# A nanobody on the helical face of ParE

The surface this nanobody covers on the plasmid stabilization protein ParE, from Pseudomonadota, is mostly helical, with a stretch near the N-terminus along one edge. It mixes hydrophobic side chains with polar and charged ones.

The target sequence: MSVTVDFTTEAIRDLSAIARYTDDTWGREQAFRYAELLNKRFVDIAEGRLFSKVLFPKYPHVRVCRCEHHYIFFMSPPESRKPVILGVLHERMNLLARLKDRL

The starting nanobody: EVQLLESGGGEVQPGGSLRLSCAASGFAIILGTMSWYRQAPGKQREWVSEISLVGRTTYAESVKGRFTISRDNAKNTLYLQMSSLRAEDTAVYYCAKRSRGEGGPRYYHWGQGTLVTVKP

Predicted structure:
């Protein structure tokens, strides 16, 4: 019985960009380590083991938690045990501006 | 926990094609370095192909040009498209995820395998 999360198309695009950036900038080993940290965080989200908060009161269903230099945005659909990852955005980005089209 | 489940094996004629699938759970496949290995009867397990975190693919010389590794990130599934199959491709095919042990060398998570038989 696997505990995991689902990803939106936009979240997959975010992760692909992170993998490329970390590999290009810091090399294969650091990219691998960062990917493993993100995967651990996704497991923690699926298990409900993380502190998370509502960052945007207008969107009370969207929760956020942190992994290193990125914020992970997710929601828990009604009647589902699988949280959905909406985005993985660098801390220096304008988070609301980047998320509005996904919300 | 990481789980890998291979499927799509079967019997095929020489020159034929098969597509193997590996359903992954416990991690996001886009954030994994994924490989295929195979083991023929009485032989050691051998590396076949790998797809990196950035999507770069590599292949053993024996399968280059005939096999294509790919992944579907939305379905969390790894694929191996095999074509121009030969008798020497007969083996149990395994999906593998590379992981690191804490403070130690890299290790792999393995699936249970799926049998591919190329008929004489």
């Amino acid at each position: 019985m696997s505990v995991t999360v689902d990803f939106t198309t936009e979240a997959i695009r975010d992760l692909s960009a992170i993998a490329r950036y970390t590999d290009d900038t810091w090399g294969r080993e650091q990219a691998f380590r960062y990917a493993e940290l993100l995967n651990k965080r996704f497991v923690d989200i699926a298990e409900g083991r993380l502190f998370s908060k509502v960052l945007f009161p207008k969107y009370p269903h969207v929760r956020v938690c942190r992994c290193e230099h990125h914020y992970i945005f997710f929601m828990s659909p009604p009647e589902s045990r699988k949280p959905v990852i909406l985005g993985v955005l660098h801390e220096r980005m304008n988070l609301l501006a980047r998320l509005k089209d996904r919300l | 926990e990481v789980q890998l489940l291979e499927s799509g094996g079967g019997e095929v004629q020489p020159g034929g094609s098969l597509r193997l699938s590996c359903a992954a759970s416990g991690f996001a496949i886009i954030l994994g370095t994924m490989s295929w290995y195979r083991q023929a009867p009485g032989k050691q397990r051998e590396w076949v192909s790998e797809i990196s975190l950035v999507g770069r693919t590599t292949y053993a010389e024996s399968v280059k040009g005939r096999f294509t590794i790919s992944r579907d990130n939305a379905k969390n599934t790894l694929y191996l498209q095999m074509s121009s199959l030969r008798a020497e491709d007969t083996a149990v095919y395994y999906c593998a995820k590379r992981s690191r042990g804490e403070g130690g060398p890299r290790y792999y998570h393995w699936g249970q395998g799926t049998l591919v038989t190329v008929k004489p």

All structures and effects here come from a structural model, so they are plausible predictions that no experiment has checked. Residues are numbered sequentially along each chain, not by an antibody scheme. Every swap is in the binder, and each candidate is built from, and compared with, the best design so far.

## CDR1 and CDR2 against the helices

Q: What happens with L31S and R106H together? Binder L31, in CDR1, nestles among target L15, A35, L38, N39 and F42, with a backbone hydrogen bond to N39. Binder R106, in CDR3, has no consistent partner.

A: Predicted binding is far weaker, and the model cannot place the nanobody reliably. Small, polar serine probably leaves a hydrophobic pocket unfilled, though this candidate cannot separate the two swaps.

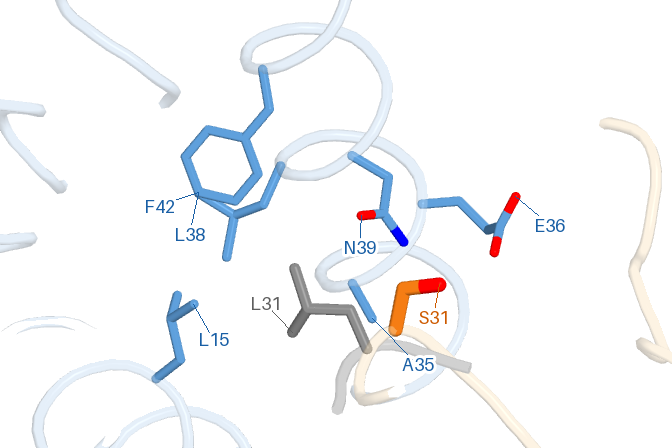
L31S laid onto the earlier pose, with the old side chain gray, the new one orange, and target residues including L15, A35 and N39 blue. Here and below, any dashes link polar atoms that lie close in one sampled model; the text follows the consensus of the predictions, so the two can differ.

Q: Binder V54, in CDR2, rests against target R20 and D23. How does V54W fare?

A: It scores far below the start, with no dependable binding pose. Tryptophan may be too bulky to lie this close to the helix.

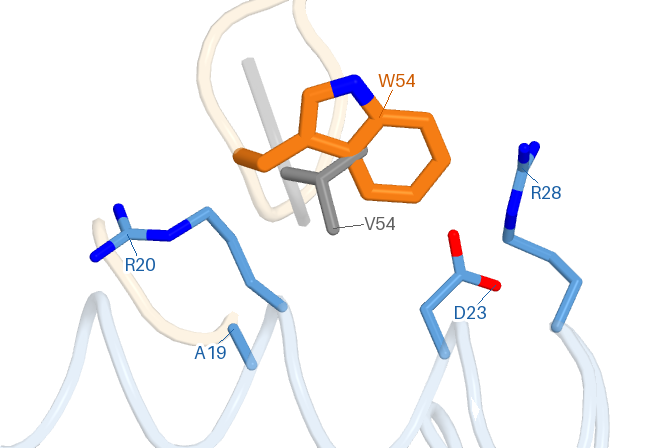
V54W beside target A19, R20, D23 and R28.

Q: What about L31D with R98Q? The leucine occupies the pocket around target L15 and L38, while binder R98, in CDR3, only grazes target F32.

A: Predicted affinity falls steeply, and no clear pose emerges. Burying a charged aspartate among hydrophobic groups is a likely cost, although R98Q may contribute.

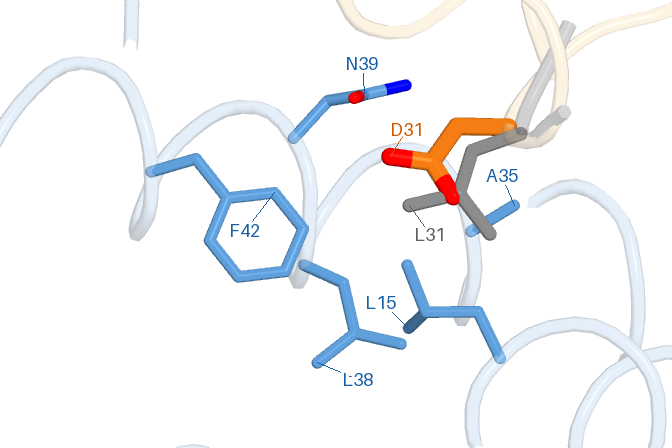
L31D laid onto the earlier pose, near target L15, A35, L38, N39 and F42.

Q: What does L31V do alone, placing a smaller hydrophobic residue where leucine meets target L15, A35, L38, N39 and F42?

A: The predicted effect is strongly negative, and the nanobody's placement is again uncertain. Valine is shorter and branches closer to the backbone, which suggests that the pocket needs reach and shape as well as greasiness.

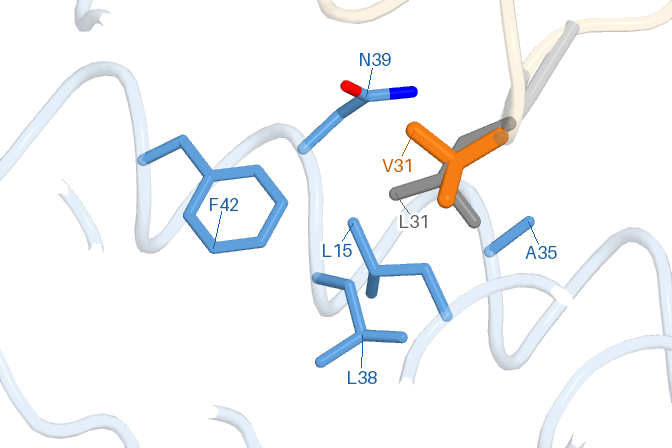
L31V among target L15, A35, L38, N39 and F42.

## Around target F32 and N39

Q: How do R98L and R106P compare with the start, where binder R98 brushes target F32 and binder R106 makes no lasting contact?

A: Predicted binding is essentially unchanged, so the start stays in place. Binder L98 settles against target F32, P106 remains unengaged, and binder E1 gains a backbone hydrogen bond to target S2. These additions bring no clear net benefit.

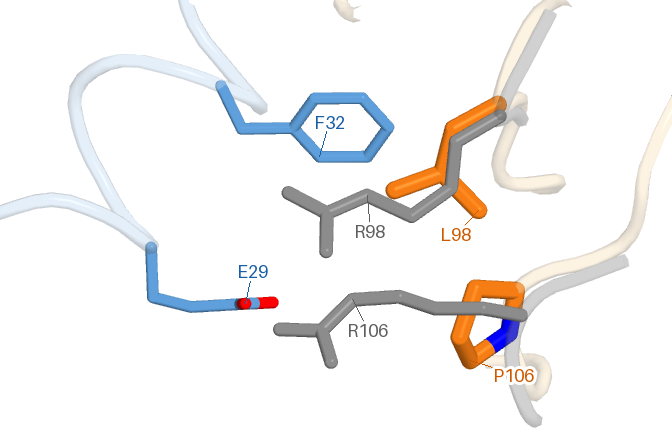
R98L and R106P, with target E29 and F32.

Q: Binder S99, in CDR3, lightly touches target F32 and E36. What follows from S99I?

A: The modelled interface improves, and this becomes the best design so far. Binder I99 only skims target F32, so its own contacts do not explain the gain. It may help position the loop, since neighbouring R98 now lies against target F32 and forms a salt bridge with target E29.

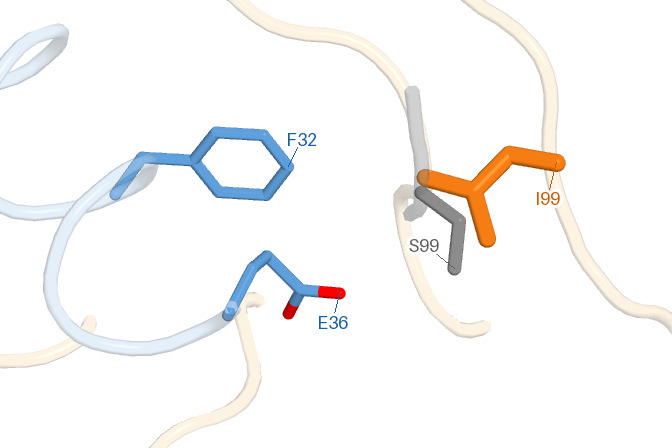
S99I near target F32 and E36.

Q: Binder F27, in CDR1, leans on target N39. What is the effect of F27S?

A: Predicted affinity falls far below that of the S99I design, and the model finds no convincing pose. Beyond touching the target, the aromatic ring may brace CDR1 in a way serine cannot.

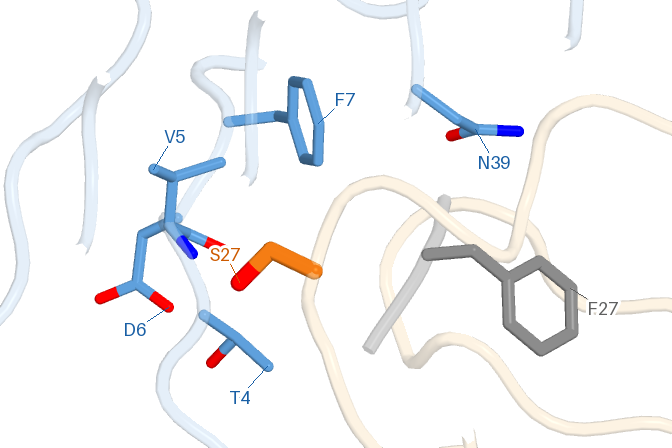
F27S laid onto the earlier pose, with target T4, V5, D6, F7 and N39.

Q: What comes of R98V, given that the arginine pairs with target E29 and contacts target F32?

A: Predicted binding is weaker. Valine keeps contact with F32 but loses the salt bridge, and its short side chain may offer too little packing in return.

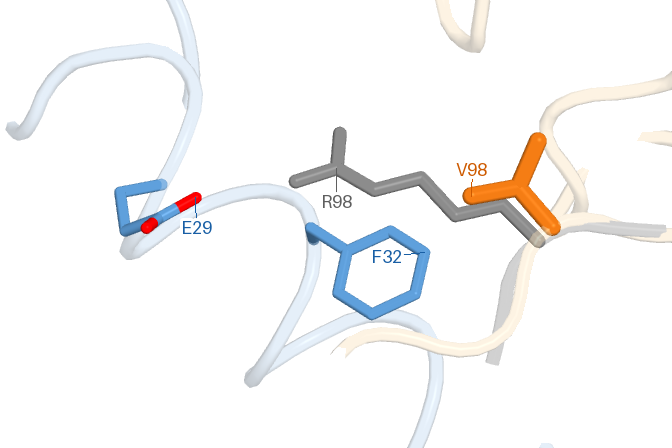
R98V beside target E29 and F32.

Q: And T33I together with R98L? Binder T33, in CDR1, just reaches target F32, while binder R98 engages both F32 and target E29.

A: The candidate scores above the best design so far, and both swaps are carried forward with S99I. Binder I33 and L98 each press against target F32. Binder E102 also joins that ring and forms a salt bridge with target R28, while binder R56 no longer sits near R28's like charge. A snugger hydrophobic surround for F32 plausibly outweighs the lost bridge to E29, but neither swap can take the credit alone.

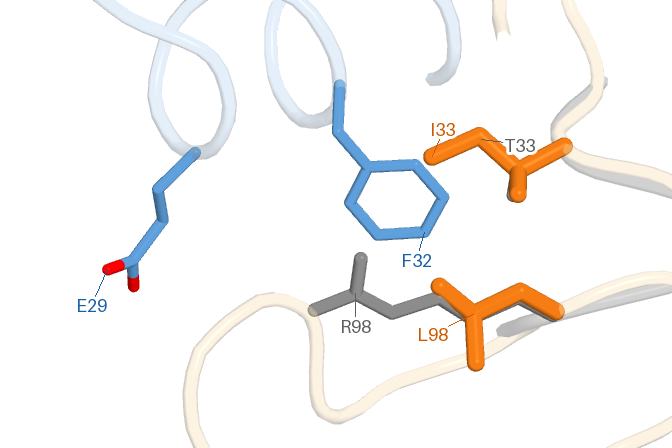
T33I and R98L, with target E29 and F32.

## Along CDR1

Q: What do A28Y and L31V do together? Binder A28 touches target F7, binder L31 fills the pocket by target L15, and both make backbone hydrogen bonds to target N39.

A: The modelled interface deteriorates sharply. Binder Y28 spreads over target V5, F7, F42 and V43 and hydrogen bonds to the V5 backbone, and the bonds to N39 survive. However, binder V31 no longer reaches target L15, and contacts shift elsewhere. The shortened side chain at 31 is the likely culprit, given its earlier result, while the tyrosine's own effect remains unknown.

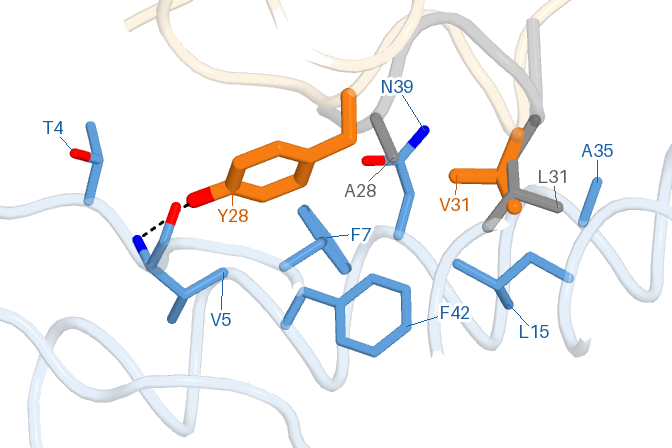
A28Y and L31V, with target residues including V5, F7, L15 and N39.

Q: How does L31V alone fare in the current design, where the leucine still spans target L15, A35, L38, N39 and F42?

A: Predicted binding is again much weaker. Valine retains target A35 and N39, including the backbone bond, but loses L15, L38 and F42. Binder I30 also slips off target S16, and binder V54 off target D23. This supports the idea that leucine's reach helps seat the nanobody.

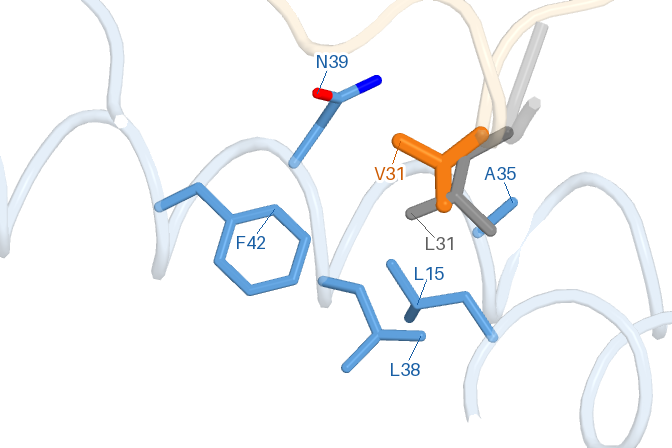
L31V with target L15, A35, L38, N39 and F42.

Q: Binder I33 sits against target F32. What does the isomer swap I33L bring?

A: The predicted effect is negative. Leucine makes no consistent target contact, and binder E102 loses its hold on target R28 and F32. Since the two side chains are the same size, isoleucine's branching probably fits the ring better.

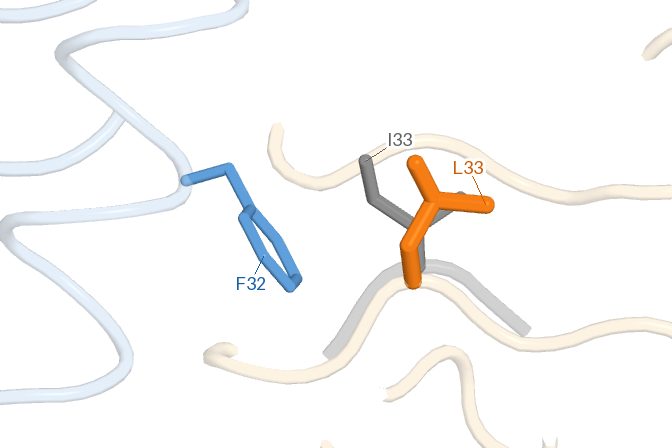
I33L near target F32.

Q: Binder G26 makes glancing contact with target S2, T4 and V43. What happens with G26S?

A: The candidate scores about level with the best design so far and is not kept. Serine makes the same faint contacts, though binder E102 loses its packing against target R28. This edge seems to have room for a small side chain.

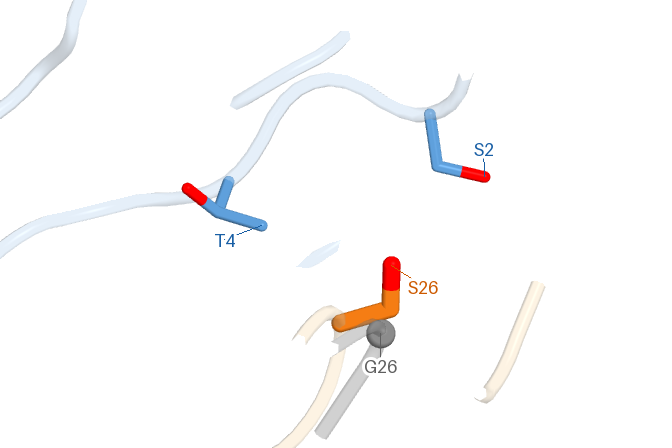
G26S beside target S2 and T4.

## CDR3 and the charges around target F32

Q: Binder E102 lies against target R28, E29 and F32, forming a salt bridge with R28. How does E102T compare?

A: Predicted affinity holds steady, and glutamate stays. Threonine keeps the contact with F32 and hydrogen bonds to E29. Either that bond compensates, or the salt bridge is worth little, as is common for charge pairs exposed to water.

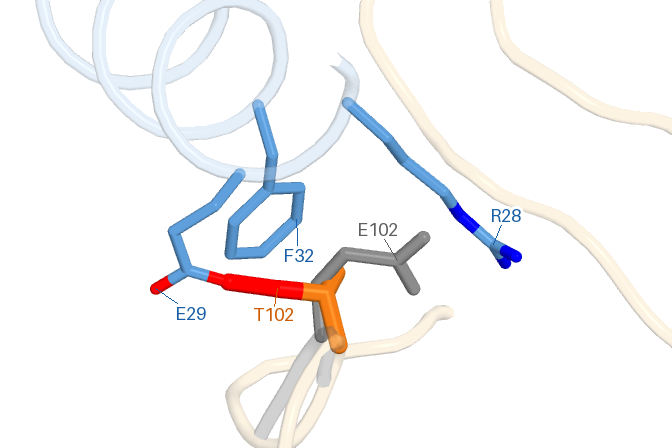
E102T with target R28, E29 and F32.

Q: In the current design, binder R100 only brushes target F32. What does R100L change?

A: The predicted effect is neutral, so the swap is left behind. Leucine fits against target F32, R33 and E36, with a backbone hydrogen bond to E36. Binder R106 gains contact with F32 and a salt bridge to target E29, while binder E102 lets go of target R28 and F32. The loop appears to trade one set of contacts for another of similar value.

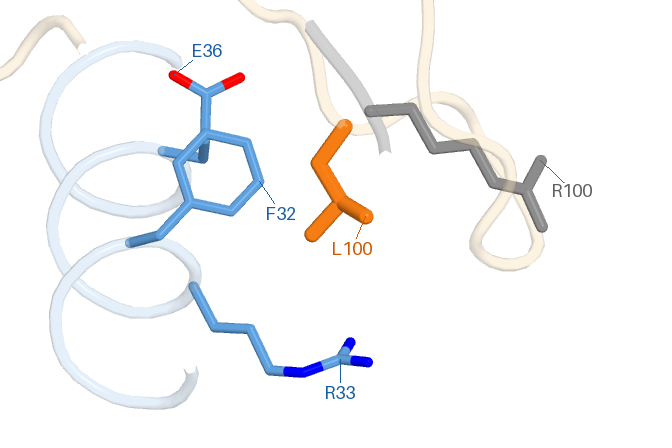
R100L near target F32, R33 and E36, with the old binder laid onto the new pose.

Q: Binder L98 rests on target F32. What is the result of L98P?

A: The modelled interface deteriorates badly. Proline still meets F32, but binder E102 disengages from target R28 and F32. That loss is tolerated alongside R100L, so it may not be the whole explanation. Proline's rigid backbone and missing amide hydrogen could distort CDR3.

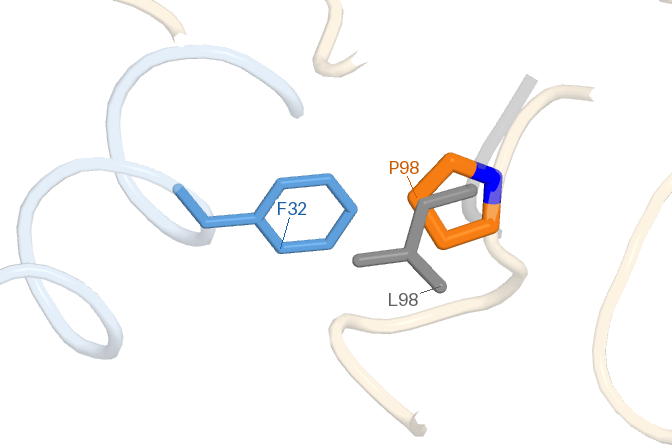
L98P beside target F32.

## CDR1 beside target L15 and S16

Q: Binder I30 lies along target L15 and S16. How does I30V fare?

A: Predicted affinity rises, and the swap is kept. Valine holds both contacts, while binder L31 loses touch with target F42 and binder N73 with target I12. Binder R106 also no longer sits near the like charge of target R28. Less repulsion or an easier fit may help, but the contacts do not settle the cause.

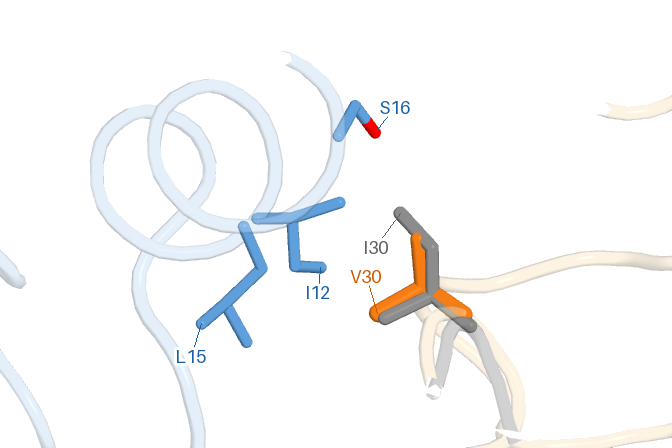
I30V with target I12, L15 and S16.

## The whole interface

The best design overall carries I30V, T33I, R98L and S99I, and its predicted binding is far stronger than that of the start.

Its sequence: EVQLLESGGGEVQPGGSLRLSCAASGFAIVLGIMSWYRQAPGKQREWVSEISLVGRTTYAESVKGRFTISRDNAKNTLYLQMSSLRAEDTAVYYCAKLIRGEGGPRYYHWGQGTLVTVKP

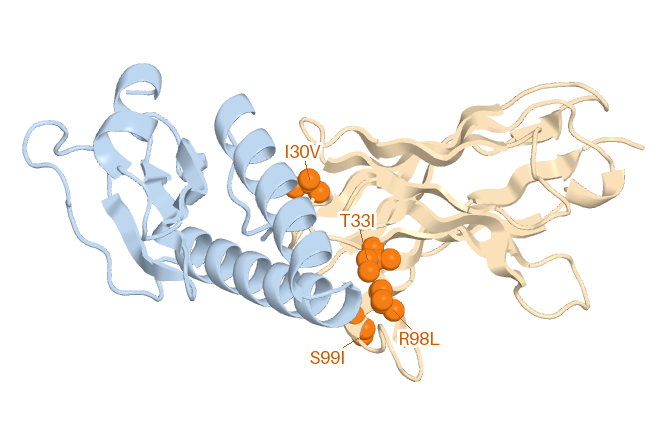
The final complex, with the target pale blue, the binder pale orange, and the side chains changed by I30V, T33I, R98L and S99I as orange spheres.

The predictions favor a binder that engages two hydrophobic sites. At the first, binder L31 reaches among target L15, A35 and L38, while backbone hydrogen bonds link binder A28 and L31 to target N39. An aromatic residue at binder position 27 and a compact valine at 30 suit this region.

The second is target F32, surrounded by binder I33, L53, L98 and E102. Shape matters here: isoleucine is favored over leucine at 33, and leucine at 98 does well in its company. Isoleucine is also favored over serine at 99, perhaps indirectly.

Around these sites, binder V54 rests on target R20 and D23, and salt bridges join binder R56 to target D23 and binder K97 to target E36, though no swap tests those pairs directly. Binder positions 26, 100 and 102 each tolerate the alternative tried.

The predictions argue against a shorter or polar residue at 31, serine at 27, tryptophan at 54, and valine or proline at 98. They favor side chains that fit the two hydrophobic sites closely, and added contacts elsewhere do not reliably improve predicted binding.